User: An aspartate sits among isoleucines and a valine on one helix of this target, a putative transcription regulator with a helix-turn-helix domain. How does a nanobody meet that surface?

The target sequence is: MATRTAPLTRYMELVAAFPLRPLRSEAQLDRAIKVVDGLIDQAKRTKDEEDYLDVLGTLIEGYEEVHHPMGEVSGIGMLIHLMEARGVNQAGVSQGASLPLSTVSEILAGKRKLNVKHIKALSRFFKVAPGLFIDQQ

The starting nanobody is: QVQLVESGGGLVRTGGSLRLSCAASGSSVRLFKAKWYRQAPGLQREWIATIQRNGKIFYASSVEGRFTGSRENEETVYLYLNNLEPEDTAVYYCEVILLPGLRSYWGQGTQVTVSS

Co-folded model of the target and the binder:
Amino acid sequence: MATRTAPLTRYMELVAAFPLRPLRSEAQLDRAIKVVDGLIDQAKRTKDEEDYLDVLGTLIEGYEEVHHPMGEVSGIGMLIHLMEARGVNQAGVSQGASLPLSTVSEILAGKRKLNVKHIKALSRFFKVAPGLFIDQQ
Amino acid sequence: QVQLVESGGGLVRTGGSLRLSCAASGSSVRLFKAKWYRQAPGLQREWIATIQRNGKIFYASSVEGRFTGSRENEETVYLYLNNLEPEDTAVYYCEVILLPGLRSYWGQGTQVTVSS
Repeated sequence: MATRTAPLTRYMELVAAFPLRPLRSEAQLDRAIKVVDGLIDQAKRTKDEEDYLDVLGTLIEGYEEVHHPMGEVSGIGMLIHLMEARGVNQAGVSQGASLPLSTVSEILAGKRKLNVKHIKALSRFFKVAPGLFIDQQ
Repeated sequence: QVQLVESGGGLVRTGGSLRLSCAASGSSVRLFKAKWYRQAPGLQREWIATIQRNGKIFYASSVEGRFTGSRENEETVYLYLNNLEPEDTAVYYCEVILLPGLRSYWGQGTQVTVSS
């Protein structure tokens, strides 16, 4: 019997260093993202590394679908992101986009869906393409 | 199908500024990372900036302090080019990496030309 086991494949080395388990916290997500960054920043990747990334990327997306859903509120999520990035509150959006404050509040609370009028106003105010606010079919 | 559209290139004089944009479109586009590169005639492609998922941005020393990246949303990133010099003349490329497959998508490139 050999005195040591065979060397791990690259895939199994990666699994041993960061196991492919469901992500259950933002801290675990951050660690998973760091692992992904280390691999995708390489000039070349082996097939084992690509296979590992395929699974890890699926786990990351799965966590984000539950905790940061895009499809149900993608237009709302975009609005929140732009507000944070530009330092604009609800009153600022209301005044700048010429939308009633109650409309802005209800959109952000998920009680009112974005329509074409809202999207035109918001895209003009934030100077972004209107398509960024359109929910996925 | 993911489509990547670059824009904002052009001709400017030394000391001028440009804003490059890179917008990904398609079903359920979820940006993981974006990178900017440039390639001057006869030279190898040079990495110049990386915009991470959390918005943190890294720069090559050749452009730090003059170029500023930003992530506008899940689909769009910018690169602001300031204090341009003739040596900044190049085709500028955007690479985006998207969830879940973590595959790279490249734009066609946009020409930046800086005249004396």

Reply: The binder lays CDR1 against the target's Ile33, Val36, Asp37 and Ile40, and CDR3 along the stretch from Leu53 to Glu61. Numbering is sequential along each chain, not by an antibody scheme. All structures and outcomes here come from comparing computed models, not from measurements.

User: What happens with asparagine in place of Pro100 and tyrosine in place of Gly101, both in CDR3?

Reply: This mutant comes out behind in the prediction, so the starting design remains the current lead. Pro100 rests on the target's Thr58 and Glu61, while Gly101 grazes Asp54. The mutant has no reliable modelled position. Proline and glycine both shape turns, so replacing them may distort the loop.

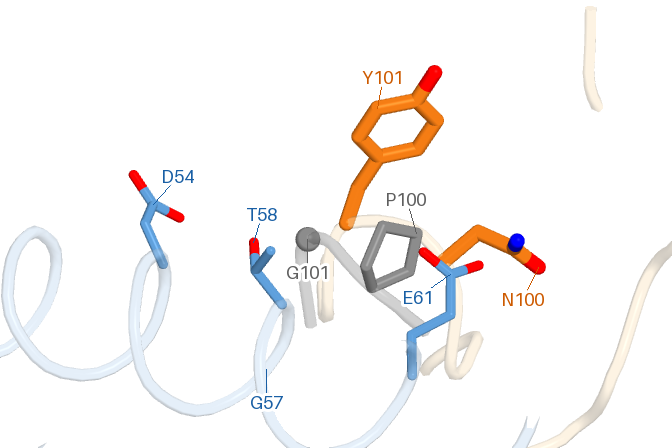
Asparagine in place of Pro100 and tyrosine in place of Gly101, overlaid on the starting pose near target Asp54, Gly57, Thr58 and Glu61, with old side chains gray, new ones orange and target residues blue. Each close-up shows one of several predicted models, with close polar atoms joined by dashes; the text counts only contacts that most of the models share.

User: And tyrosine in place of Phe32 in CDR1, with asparagine in place of Gln52 in CDR2?

Reply: The pair is predicted to be advantageous and becomes the current lead. Phe32 lies against the target's Ile33, Val36 and Ile40. Tyrosine keeps that packing and adds hydrogen bonds to Asp37 and the Ile33 backbone, suiting a greasy patch with a polar edge. Gln52 brushes Asp37, whereas asparagine makes no lasting contact. The pose also shifts, bringing the framework against the target's His81, Glu84 and Ala85, so tyrosine cannot take sole credit.

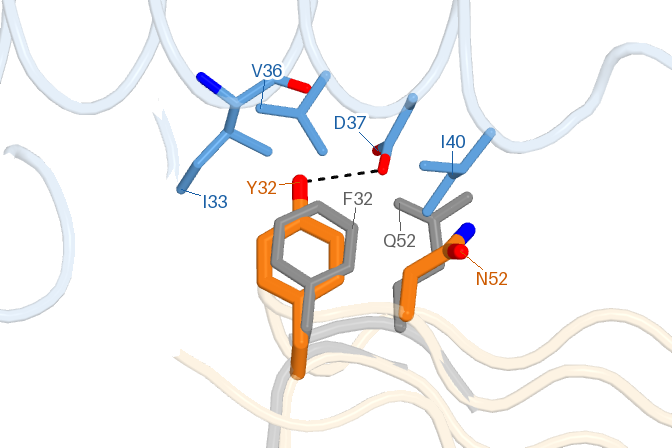
Tyrosine in place of Phe32 and asparagine in place of Gln52 near target Ile33, Val36, Asp37 and Ile40, with the earlier binder overlaid on the mutant's pose.

User: What about histidine in place of Ser28 in CDR1 and leucine in place of Pro100?

Reply: The mutant is predicted to bind more weakly. Serine and histidine both only skim the target around Glu61. Leucine gives up proline's packing on Glu61 and just grazes Thr58, while the binder's Leu99 leaves Gly57. Proline may help seat its neighbor.

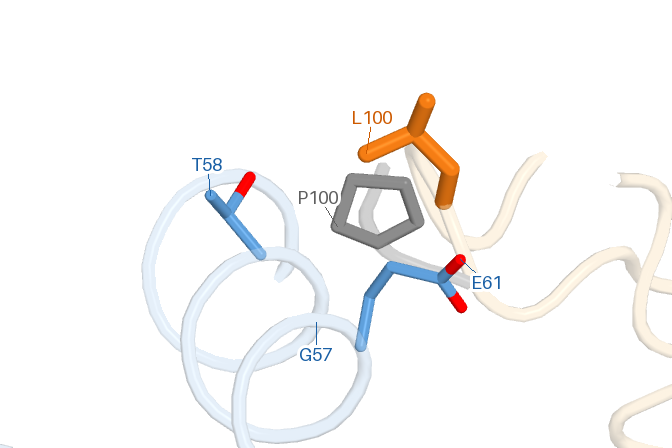
Leucine in place of Pro100, with target Gly57, Thr58 and Glu61.

User: How about threonine in place of Gly26 in CDR1 and valine in place of Leu102 in CDR3?

Reply: These changes come out behind in the prediction. Threonine reaches the target's Gln136, where glycine has no steady partner. Leu102 covers the target's Val36, Leu53 and Gly57, but the shorter valine meets Ile40 and Leu53, perhaps filling the space less well. The binder's Arg19 also loses its salt bridge to Glu84.

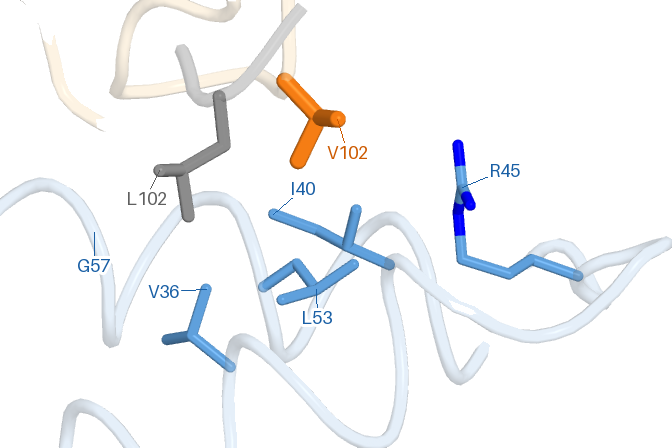
Valine in place of Leu102, with target Val36, Ile40, Leu53 and Gly57.

User: What comes of isoleucine in place of Lys33 in CDR1 and tryptophan in place of Leu99 in CDR3?

Reply: They are predicted to be severely damaging, and no dependable pose emerges. Lys33 pairs with the target's Asp37 and Asp41, which isoleucine cannot do. Leu99 fits against the target's Gly57, Ile60 and Glu61, where tryptophan may be too bulky. Either change could be responsible.

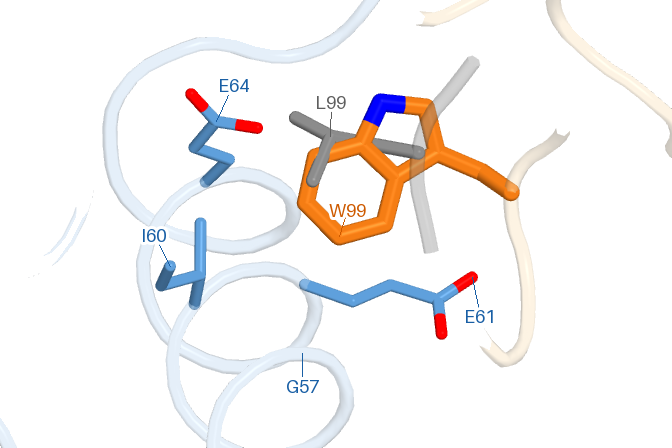
Tryptophan in place of Leu99, with target Gly57, Ile60, Glu61 and Glu64.

User: Suppose phenylalanine returns in place of Tyr32, with arginine in place of Pro100?

Reply: Weaker binding is predicted. Phenylalanine stays on the patch but loses the hydrogen bonds and the contact with the target's Ile40. Arginine adds a salt bridge to the target's Glu61, yet the binder's Arg30 loses its own bridge there and Leu99 slips off Gly57. A new charge pair need not be a net gain.

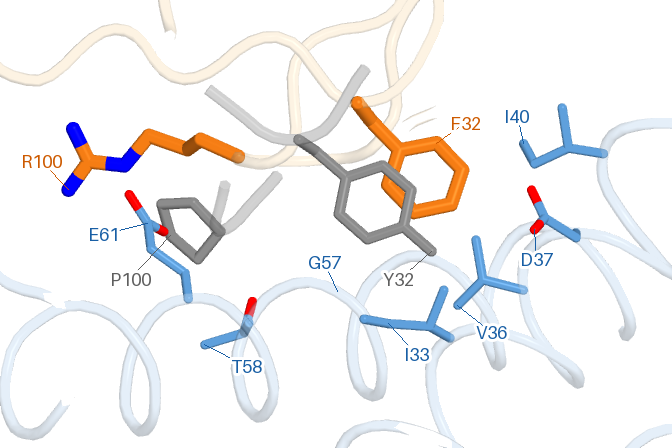
Phenylalanine in place of Tyr32 and arginine in place of Pro100, with target Ile33, Val36, Asp37, Ile40 and Glu61.

User: What of asparagine in place of Leu99 and glutamine in place of Leu102?

Reply: This mutant falls far behind in the prediction and cannot be placed with confidence. The leucines cover a largely nonpolar strip formed by the target's Val36, Leu53, Gly57 and Ile60. Amides probably suit it poorly, since they shed water there with few hydrogen bonds in return.

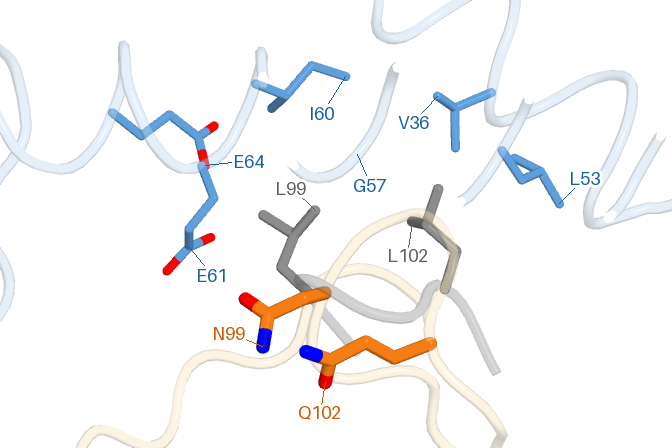
Asparagine in place of Leu99 and glutamine in place of Leu102, with target Val36, Leu53, Gly57 and Ile60.

User: And methionine in place of Arg53, in CDR2?

Reply: The mutant is predicted to bind more tightly and takes over as the current lead. Arginine touches the target's Ile33 and forms a salt bridge with Glu64. Methionine forfeits the bridge but nestles among Leu29, Ile33, Ile60 and Glu64. Some contacts elsewhere lapse, including the bridge from the binder's Arg30 to Glu61. As this change comes alone, it suggests that nonpolar packing matters more here than charge.

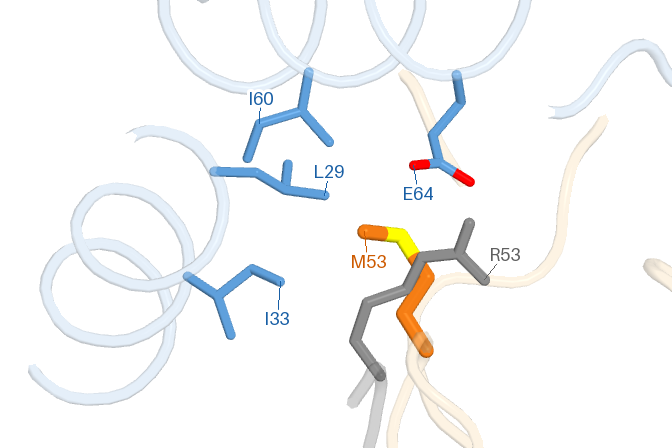
Methionine in place of Arg53, with target Leu29, Ile33, Ile60 and Glu64.

User: What about isoleucine in place of Leu31 in CDR1 and serine in place of Lys56 in CDR2?

Reply: The pair comes out ahead in the prediction and is carried forward as the current lead. Neither position holds a steady target contact before or after, so direct contacts do not explain it. The effect may be indirect: the binder's Arg30 regains its bridge to Glu61, and Tyr32 gains packing on Asp37.

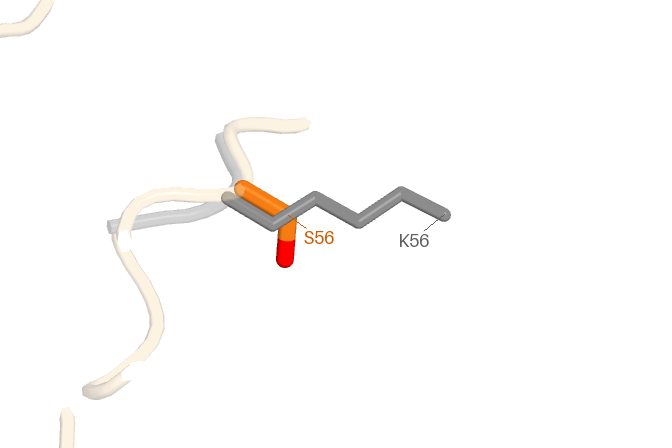
Serine in place of Lys56, with no target residue near enough to draw.

User: How does leucine in place of Phe58, in CDR2, fare?

Reply: It is predicted to be tolerated, with no clear difference, and the current lead stays. Neither side chain engages the target consistently.

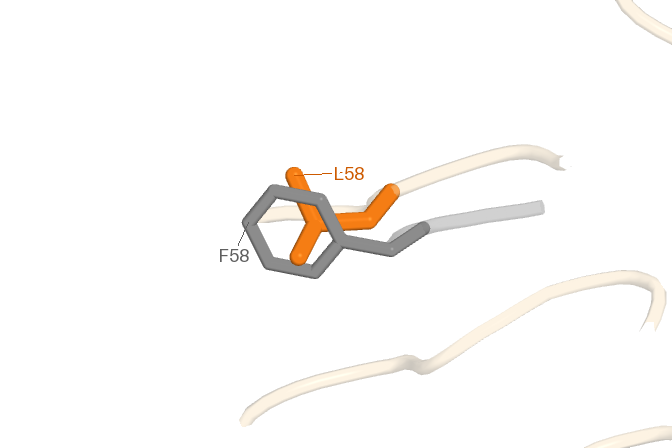
Leucine in place of Phe58, with no target residue within drawing range.

User: And tyrosine in place of Arg30 in CDR1, with arginine in place of Leu99?

Reply: The prediction puts this mutant far behind, with no trustworthy pose. Arg30 bridges the target's Glu61 and Glu65, hydrogen bonds to the His68 backbone, and leans on Glu64 and Met70. Tyrosine lacks the charge for those bridges, while arginine at 99 brings charge to a snug spot by the target's Gly57 and Ile60. Both may contribute.

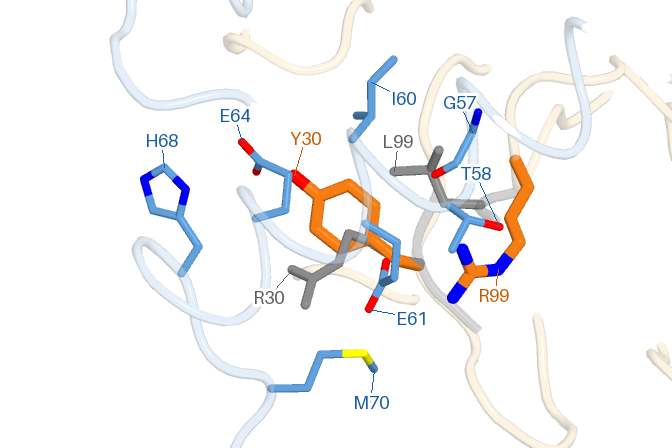
Tyrosine in place of Arg30 and arginine in place of Leu99, overlaid on the current lead's pose near target Gly57, Ile60, Glu61, His68 and Met70.

User: What happens with arginine in place of Lys33, together with leucine in place of Phe58?

Reply: They come out about level in the prediction and are not kept. Lysine pairs with the target's Asp37, whereas arginine pairs with Asp41 and rests on Ile40. Position 58 still has no steady contact. Either positive side chain seems to serve beside these aspartates.

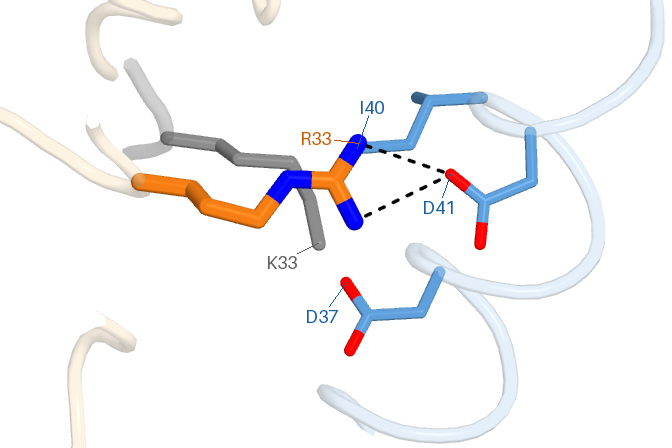
Arginine in place of Lys33, with target Asp37, Ile40 and Asp41.

User: How about leucine in place of Arg30 and asparagine in place of Pro100?

Reply: Much weaker binding is predicted. Leucine retains only the contact with the target's Met70, losing arginine's salt bridges and backbone hydrogen bond. Asparagine drops proline's contact with Glu61, and the binder's Leu99 again leaves Gly57. Both changes loosen the hold around Glu61, though their shares cannot be separated.

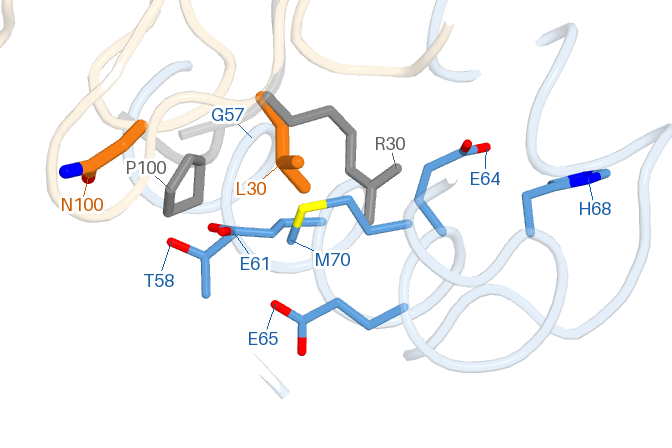
Leucine in place of Arg30 and asparagine in place of Pro100, with target Gly57, Glu61, Glu65, His68 and Met70.

User: What does leucine in place of Tyr32 do?

Reply: On its own it is predicted to be highly damaging, leaving no convincing pose. Leucine offers neither the broad ring that covers the target's Ile33, Val36 and Ile40 nor the hydroxyl for Asp37. Since designs with phenylalanine still dock, the ring is probably the more basic need.

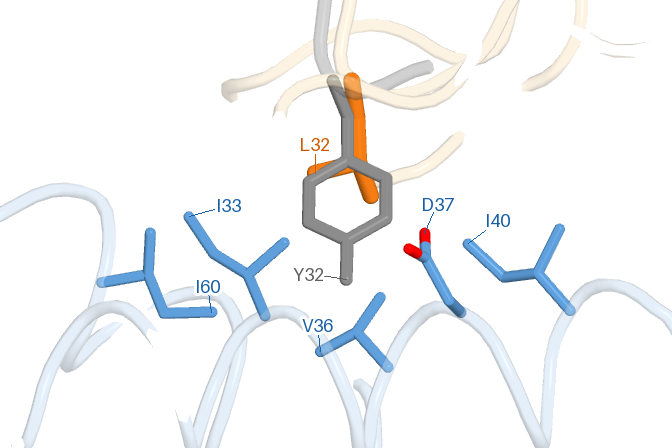
Leucine in place of Tyr32, with target Ile33, Val36, Asp37 and Ile40.

User: And lysine in place of Met53, with isoleucine in place of Pro100?

Reply: This mutant comes out far behind in the prediction. Lysine restores a salt bridge to the target's Glu64 and still touches Ile33, but abandons Leu29 and Ile60. Isoleucine only brushes Glu61, and the pose shifts. That fits a preference for nonpolar packing at 53, although losing proline may matter too.

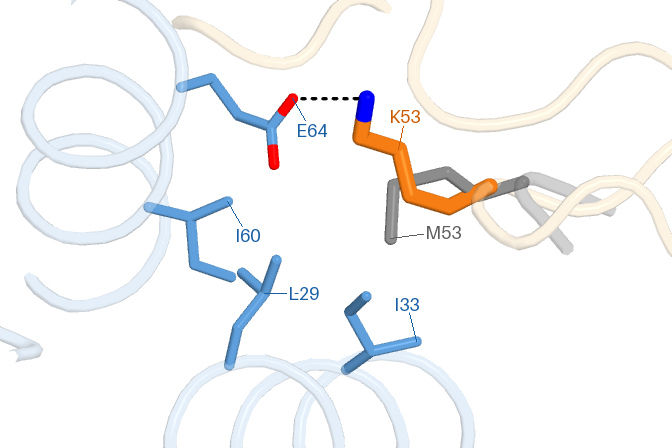
Lysine in place of Met53, with target Leu29, Ile33, Ile60 and Glu64.

User: Which design is best overall?

Reply: The one with isoleucine in place of Leu31, tyrosine in place of Phe32, asparagine in place of Gln52, methionine in place of Arg53 and serine in place of Lys56. It comes out far ahead of the start in the prediction, with moderate confidence in its interface.

Its sequence is: QVQLVESGGGLVRTGGSLRLSCAASGSSVRIYKAKWYRQAPGLQREWIATINMNGSIFYASSVEGRFTGSRENEETVYLYLNNLEPEDTAVYYCEVILLPGLRSYWGQGTQVTVSS

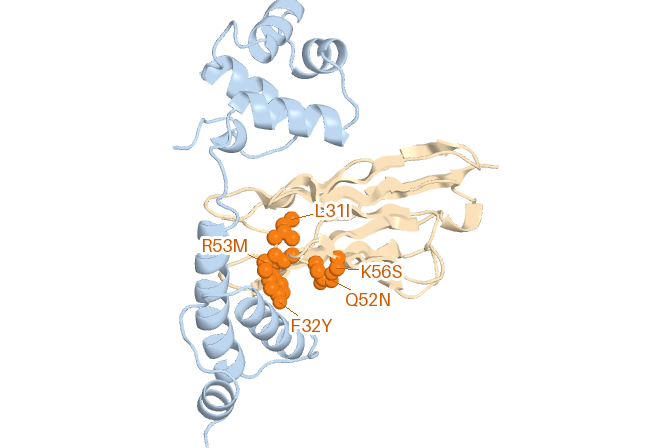
The whole final complex, with the target pale blue, the binder pale orange and side chains that differ from the start as orange spheres.

User: So what does this target want from a binder?

Reply: The predictions favor a nonpolar center ringed by positive charges. On the binder, that means an aromatic ring at 32, preferably tyrosine, beside the target's Ile33 and Asp37, and methionine at 53 against Leu29, Ile33 and Ile60. Leucines at 99 and 102 cover the strip around the target's Gly57, with proline at 100 on Glu61. At the rim, the binder's Arg30 meets Glu61 and Glu65, lysine or arginine at 33 meets the aspartates, and Arg103, never varied, meets Asp54.

The predictions disfavor losing the ring at 32, charge at 53, uncharged residues at 30 or 33, polar or oversized residues at 99, shorter or polar ones at 102, and replacing Pro100. Only the lessons at 32 and 53 have support from single changes, so the rest are less certain.